Q: Which surface of the target, a DUF982 domain-containing protein from Rhizobiaceae, does this 90-residue minibinder cover?

Target: MVGEGWKVNVAVGDTQQFLIGCPKDALEFLDRHWPCDGGPLHSRARLKCQASDMRLTSEDSSRLPFLAALIEAQIPFV

Starting binder: MSELARKAVQFMRSIIRKIEEHPAEVTPSVAETDMGLVLSFIEGLEDQGATAAILSVKSDHEEALKKLDFGDHEATKRVLRIMIERVKAL

Predicted structure:
Amino acid sequence: MVGEGWKVNVAVGDTQQFLIGCPKDALEFLDRHWPCDGGPLHSRARLKCQASDMRLTSEDSSRLPFLAALIEAQIPFV
Amino acid sequence: MSELARKAVQFMRSIIRKIEEHPAEVTPSVAETDMGLVLSFIEGLEDQGATAAILSVKSDHEEALKKLDFGDHEATKRVLRIMIERVKAL
């Protein structure tokens, strides 16, 4: 189920939006666009997304860990 | 209580609020996603240290998911409230 169900639109502040369509997009957001200090779920999401990007796990296995990191950091998404 | 535990409690309360205030929005897909997110928080707490309390919360999560799959919103809320109290006690 490659790429299916991953599409997440992440809002940073009032003016920036990032469309996250795959684990690689999520990794870039976690590493380069994270708007605050990382927490335990940020760290966990990074490991999960990295494994999915490397094709060691399914793409589906990293989506919810990524969303949980957003919730932990109070970063809005749709 | 750790910051992660506090956020887990906050999230579970938001699910209870959704069930109470917007039950029509709790479709099978939304329910599956919300409970998967709860599991992600539980696994994050487990990574910080395994305790008997975390194992009980994982068992509760399985029960809550079963009740939600059957559409039993009142039972789901009851189990989520138990989970909340157990996470607060970590």

A: A largely nonpolar patch formed by the target's helical residues Pro40, Leu41, Leu64, Pro65, Leu67, Ala68 and Ile71, along with charged Arg44 and Glu72 and the loop residue Gln74. From the binder's first helix, Leu4 rests on Pro40 and Leu41, Lys7 hydrogen-bonds to the Glu72 backbone, and Phe11 meets Ile71. From its second, Leu37 and Phe41 cover nonpolar side chains, while Glu43 and Asp47 form salt bridges with Arg44. Structures and binding outcomes alike are computed here, not measured.

Q: What's the binding outcome of F11L/F41Y in the starting binder?

A: A large predicted reduction. Binder Phe11 and Phe41 both lie against target Ile71, and Phe41 also touches target Leu41. The variant has no reliable placement on the target. Losing one ring or adding a hydroxyl to the other could disturb this nonpolar cluster, but the effects can't be separated.

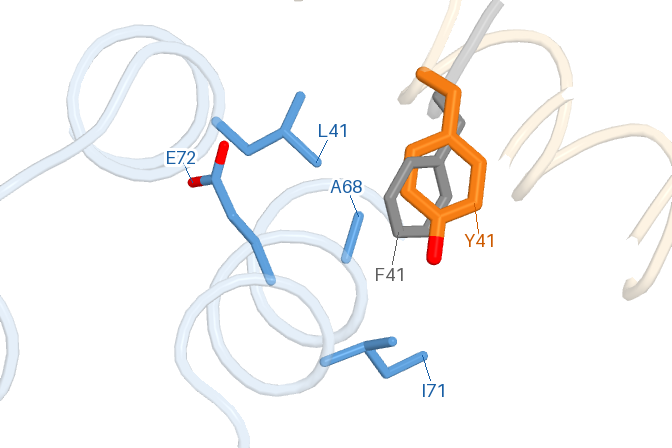
F41Y near target Leu41, Ala68, Ile71 and Glu72, with the old side chain gray, the new one orange and target residues blue. The close-ups each come from a single predicted structure, whose polar contacts are dashed; a bond that most other predictions lack is treated as absent in the text.

Q: Is K7N/T33V an upgrade over the starting binder?

A: No, it's predicted to be a steep downgrade. Binder Lys7 lies along target Glu72 and bonds to its backbone, whereas binder Thr33, in the second helix, only grazes target Leu64. No convincing complex emerges. Short, neutral asparagine may fail to replace lysine, though valine could share the blame.

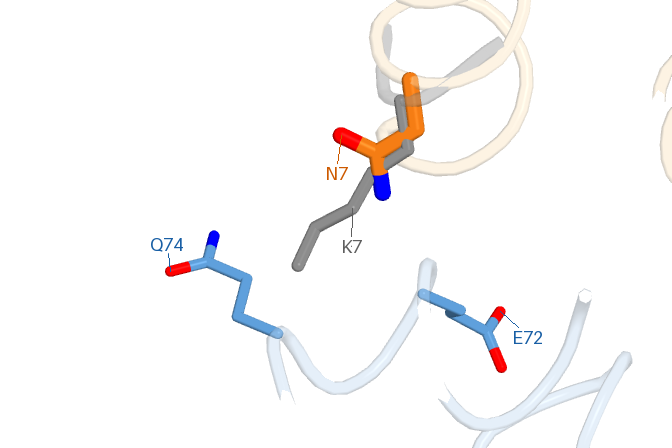
K7N with target Glu72 and Gln74.

Q: Is binding worse or better with F11Q?

A: Much worse, by prediction, and the binder's position becomes uncertain. This lone mutation replaces the ring against target Ile71 with a polar amide, probably a poor partner for a side chain that offers no hydrogen bonds.

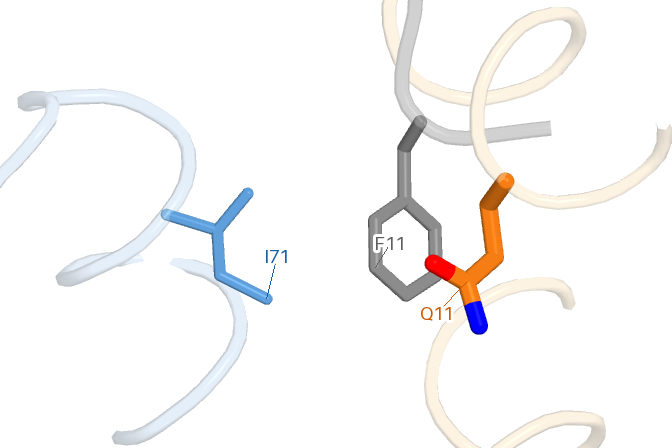
F11Q beside target Ile71.

Q: What comes of Q10R/G49D?

A: A predicted improvement, and this becomes the working design. Binder position 10, in the first helix, only brushes target Gln74 as either glutamine or arginine. Position 49, in a binder loop, has no lasting target contact before or after. The contacts don't explain the gain, and neither mutation can take sole credit.

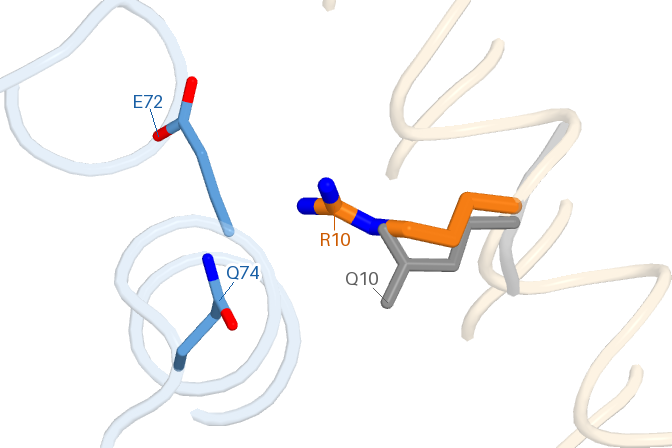
Q10R near target Glu72 and Gln74.

Q: Is L4A/R10L an upgrade over that working design?

A: No, it's a major computed downgrade, with no dependable bound arrangement. Alanine probably can't cover target Pro40 and Leu41 as binder Leu4 does. The variant also trades the charged binder Arg10 beside target Gln74 for a nonpolar residue, so either change could matter.

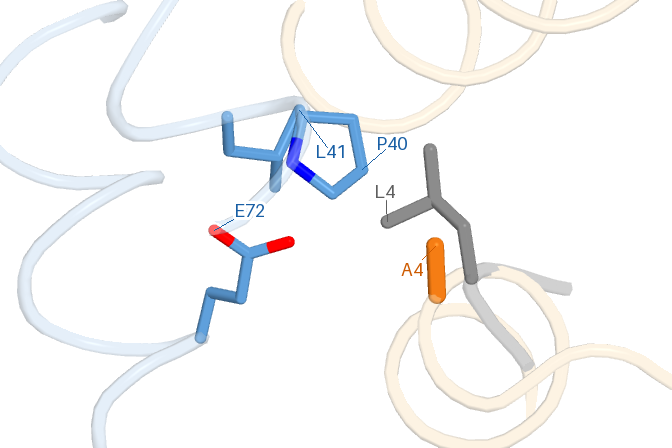
L4A with target Pro40, Leu41 and Glu72.

Q: Does R10Y make binding worse or better?

A: Far worse in the model, which no longer places the binder with confidence. The faint contact between binder Arg10 and target Gln74 hardly explains so large a loss. A rigid, neutral ring may suit this polar edge less well than a flexible side chain.

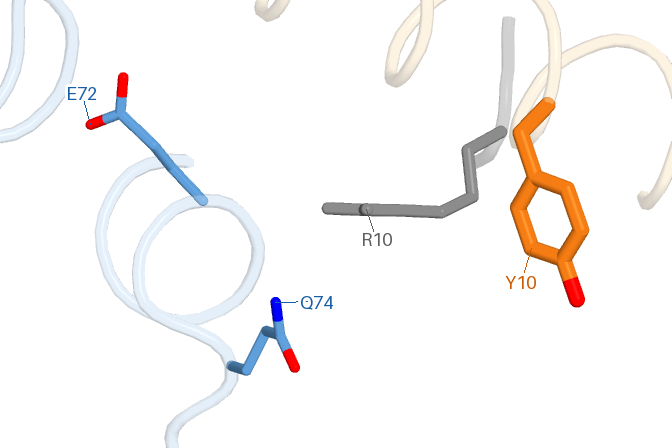
R10Y near target Glu72 and Gln74.

Q: What's the outcome of F11G?

A: A large expected reduction, without a trustworthy docking. Glycine removes the entire side chain that meets target Ile71. It also tends to destabilize helices, so the binder may lose both contact and local structure.

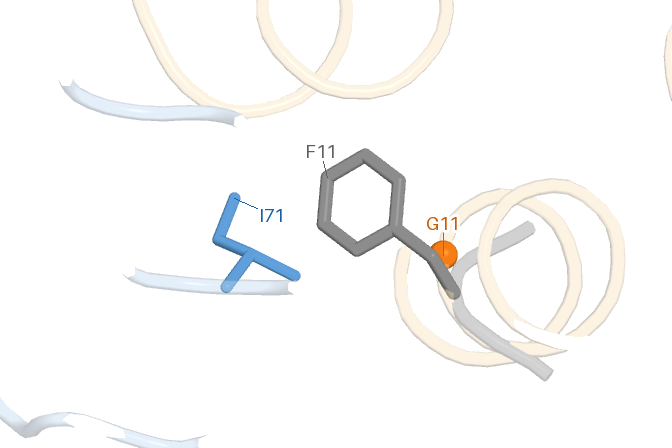
F11G beside target Ile71, with the variant laid onto the earlier design's pose.

Q: Would G36V/L37A be an upgrade?

A: No, the prediction is a severe downgrade with no settled binding position. Binder Leu37 spans target Leu64, Leu67, Ala68 and Ile71, a surface alanine would probably leave partly bare. Binder Gly36 just skims target Leu64, and valine there could add crowding, so the cause is uncertain.

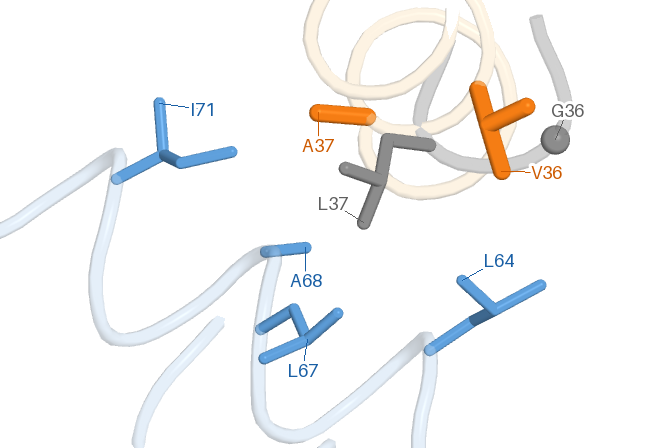
G36V/L37A with target Leu64, Leu67, Ala68 and Ile71.

Q: Is binding worse or better with L37F/F41H?

A: Predicted to be much worse, and the complex is poorly defined. Binder Leu37's site must take a bulkier ring, while binder Phe41, which in the working design touches target Leu41, Ala68 and Ile71, gives way to a smaller, more polar one. Either could spoil the fit.

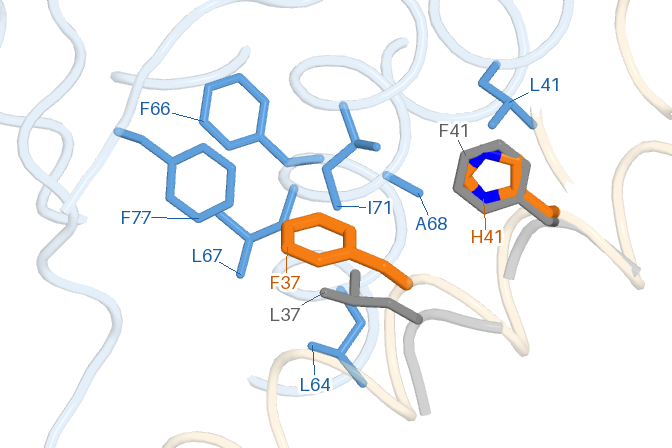
L37F/F41H, laid onto the earlier design's pose, with target Leu41, Leu64, Phe66, Leu67, Ala68, Ile71 and Phe77.

Q: What does F11M/T33D do to binding?

A: It brings a large computed reduction, leaving no credible pose. Methionine is nonpolar but lacks the flat face that binder Phe11 presents to target Ile71. Aspartate puts a charge where binder Thr33 grazes target Leu64. Both are plausible costs.

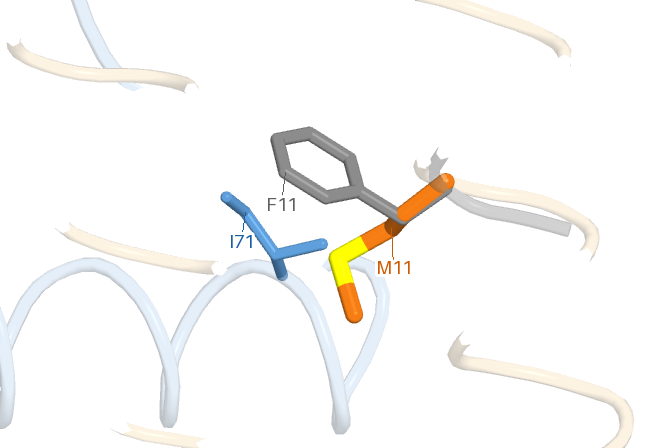
F11M beside target Ile71, with the variant laid onto the earlier design's pose.

Q: Is L37F by itself an upgrade?

A: No, it's a big predicted downgrade, and the binder finds no reliable seat. Phenylalanine is hydrophobic like the leucine it replaces, which suggests that size or shape limits what fits against target Leu64, Leu67, Ala68 and Ile71. This mutation is costly even without F41H.

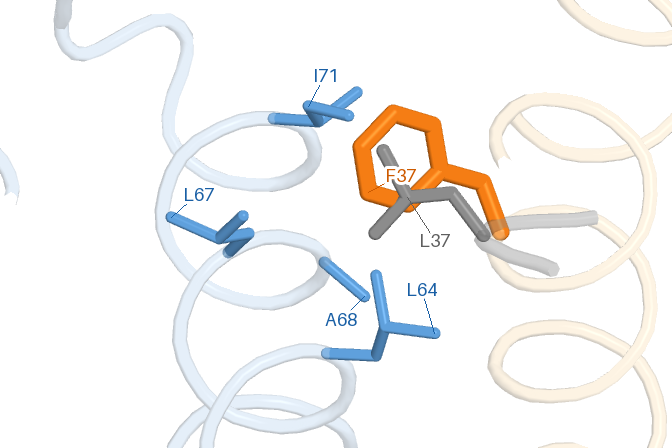
L37F with target Leu64, Leu67, Ala68 and Ile71.

Q: Is binding worse or better with S40Q?

A: Better, by prediction, so it joins Q10R/G49D in the working design. Binder Ser40, in the second helix, only skims target Leu41, Arg44, Leu64, Pro65 and Ala68. Glutamine hydrogen-bonds to Arg44 and rests against Leu64, Pro65 and Ala68. Its length and polar tip seem to suit a spot where nonpolar surface meets a charge. Elsewhere, binder Arg10 settles against target Gln74, and binder Glu43 loses its close packing with Arg44 but keeps the salt bridge.

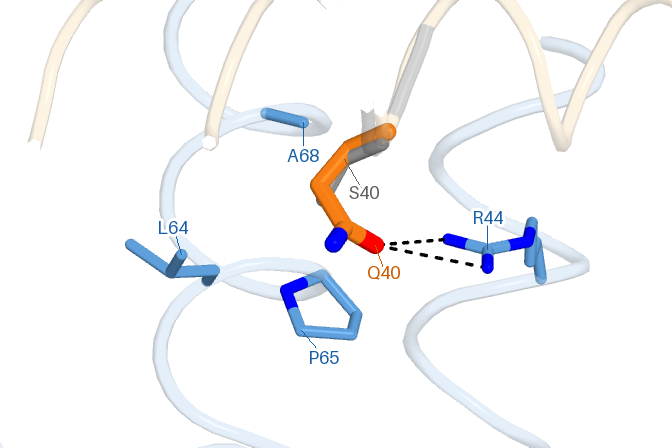
S40Q with target Arg44, Leu64, Pro65 and Ala68.

Q: What's the binding outcome of F11E/L37F?

A: A large predicted reduction. Binder Phe37 touches the same target residues as leucine did, but binder Glu11 loses the contact with target Ile71. Also gone are binder Lys7's salt bridge with target Glu72, present in the working design, and the contacts of binder Arg10 with Gln74 and binder Phe41 with Ala68. The charge or the extra bulk may shift the helices.

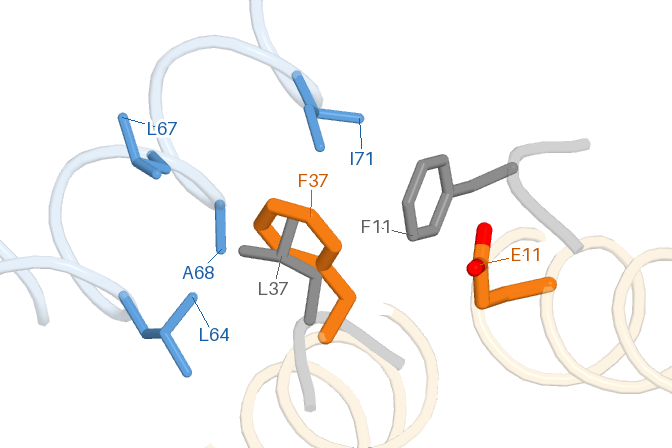
F11E/L37F with target Leu64, Leu67, Ala68 and Ile71.

Q: Is L37V an upgrade over the working design?

A: No, it's a modelled downgrade. Valine keeps target Ala68 and Ile71 but no longer reaches Leu64 or Leu67, and binder Phe41 loses Ala68. A new hydrogen bond from binder Arg10 to target Gln74 apparently can't compensate for the thinner nonpolar coverage.

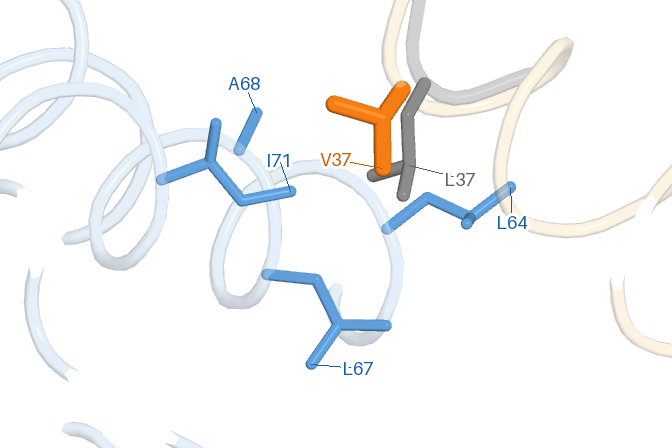
L37V with target Leu64, Leu67, Ala68 and Ile71.

Q: Does L37R/F41Y leave binding worse or better?

A: Much worse in the prediction, with no well-defined complex. Arginine brings a charge to binder Leu37's nonpolar site. Tyrosine adds a hydroxyl to binder Phe41, which now touches target Leu41, Ala68, Ile71 and Glu72. Burying either polar group could be costly, but their shares are unknown.

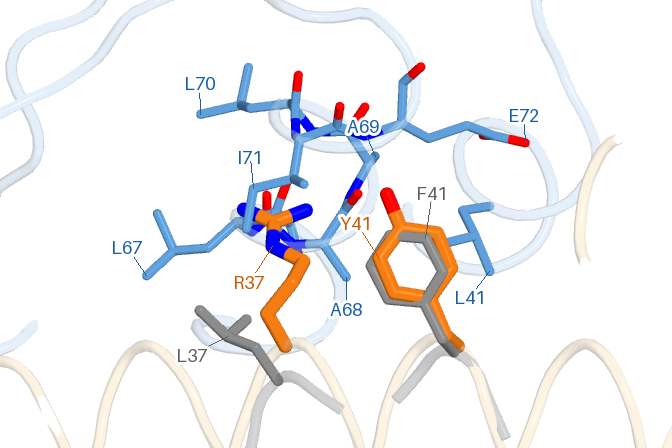
L37R/F41Y, laid onto the earlier design's pose, with target Leu41, Phe66, Leu67, Ala68, Ala69, Leu70, Ile71 and Glu72.

Q: What results from F41L/E43Q?

A: A large expected reduction. Leucine at binder position 41 keeps only target Ile71, and binder Gln43 offers target Arg44 a hydrogen bond in place of a salt bridge. Binder Lys7 trades its salt bridge with target Glu72 for a backbone hydrogen bond, and binder Arg10 slips off target Gln74. Lost coverage and lost charge may both count.

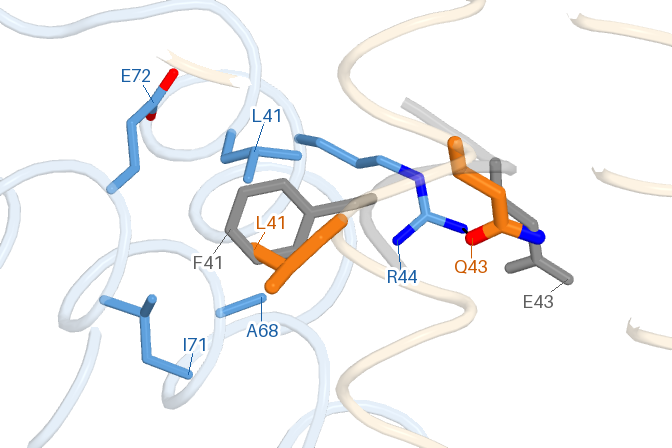
F41L/E43Q with target Leu41, Arg44, Ala68, Ile71 and Glu72.

Q: Is L37I an upgrade?

A: No, it's predicted to be a sideways move, and the working design keeps Leu37. Isoleucine gives up target Leu64 but holds Leu67, Ala68 and Ile71. Matching leucine's volume and retaining Leu67 may be why it avoids the loss seen with valine.

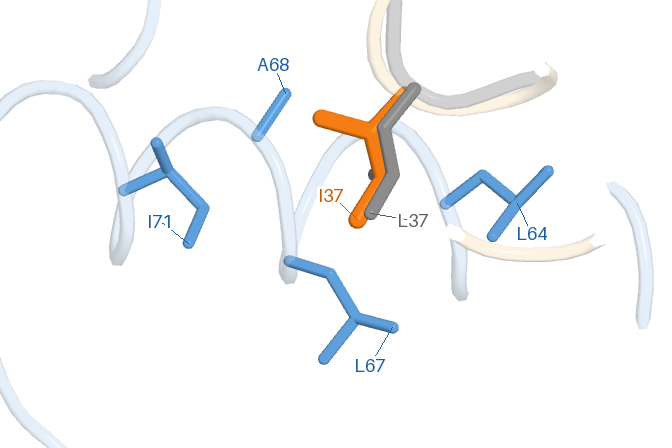
L37I with target Leu64, Leu67, Ala68 and Ile71.

Q: Is binding worse or better with F41M?

A: Far worse, as computed. Methionine keeps target Ile71 but loses Leu41, Ala68 and Glu72. Binder Lys7 again swaps its salt bridge for a bond to the Glu72 backbone, and binder Arg10 leaves Gln74, though binder Gln48 gains contact with target Pro40. As the only mutation here, it suggests that the ring's breadth matters beyond simple hydrophobicity.

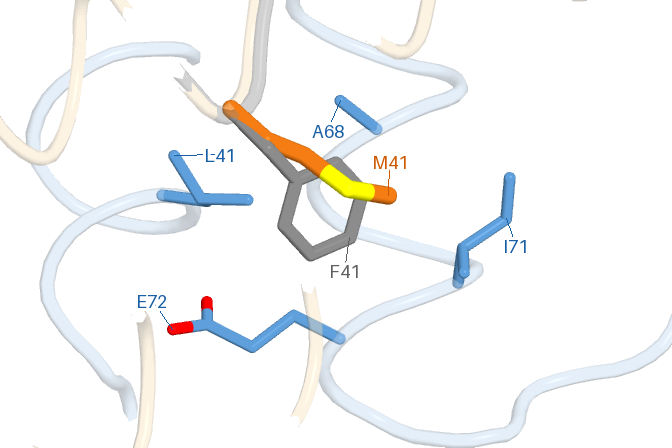
F41M with target Leu41, Ala68, Ile71 and Glu72.

Q: What's the binding outcome of R10K/F11L?

A: A predicted reduction. Binder Lys10 doesn't hold target Gln74, binder Leu11 doesn't hold target Ile71, and binder Lys7 exchanges its salt bridge with Glu72 for a backbone hydrogen bond. Both replacements keep the general chemistry but may lack the reach, and neither can be blamed alone.

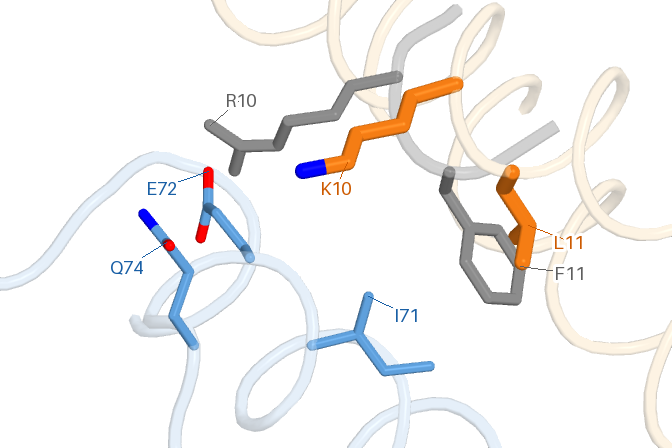
R10K/F11L with target Ile71, Glu72 and Gln74.

Q: Which design comes out best overall?

A: The one carrying Q10R/S40Q/G49D. It is predicted to bind far better than the starting binder, with a confidently modelled interface.

Final binder: MSELARKAVRFMRSIIRKIEEHPAEVTPSVAETDMGLVLQFIEGLEDQDATAAILSVKSDHEEALKKLDFGDHEATKRVLRIMIERVKAL

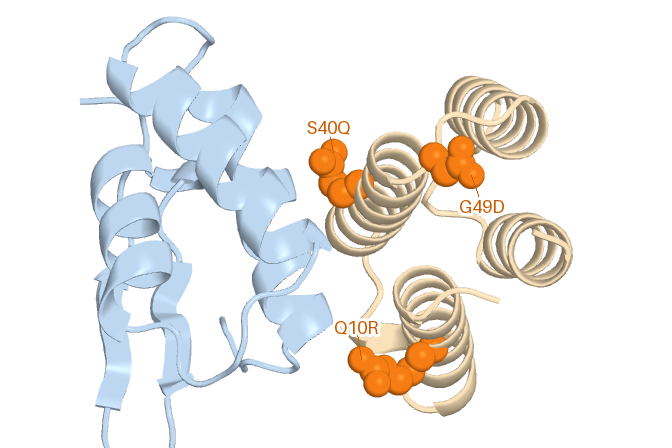
The whole final complex, with the target pale blue, the binder pale orange and side chains that differ from the start as orange spheres.

Q: What does this target want from a binder?

A: The predictions favor a closely fitted nonpolar cluster around target Ile71. That means phenylalanine at binder positions 11 and 41, and a medium-sized aliphatic side chain, leucine or isoleucine, at 37. Binder Leu4 extends the coverage to target Pro40 and Leu41, although its role is never isolated.

Around that cluster, they favor glutamine at binder position 40, long enough to lie on target Leu64, Pro65 and Ala68 while bonding to Arg44. The best design also pairs binder Glu43 and Asp47 with Arg44, binder Lys7 with Glu72 and binder Arg10 with Gln74. The separate value of those salt bridges is unresolved, as is that of binder Asp49.

The predictions argue against giving up either phenylalanine, shrinking position 37 or putting a ring there, placing tyrosine at position 10, and bringing polar or charged groups into the nonpolar cluster.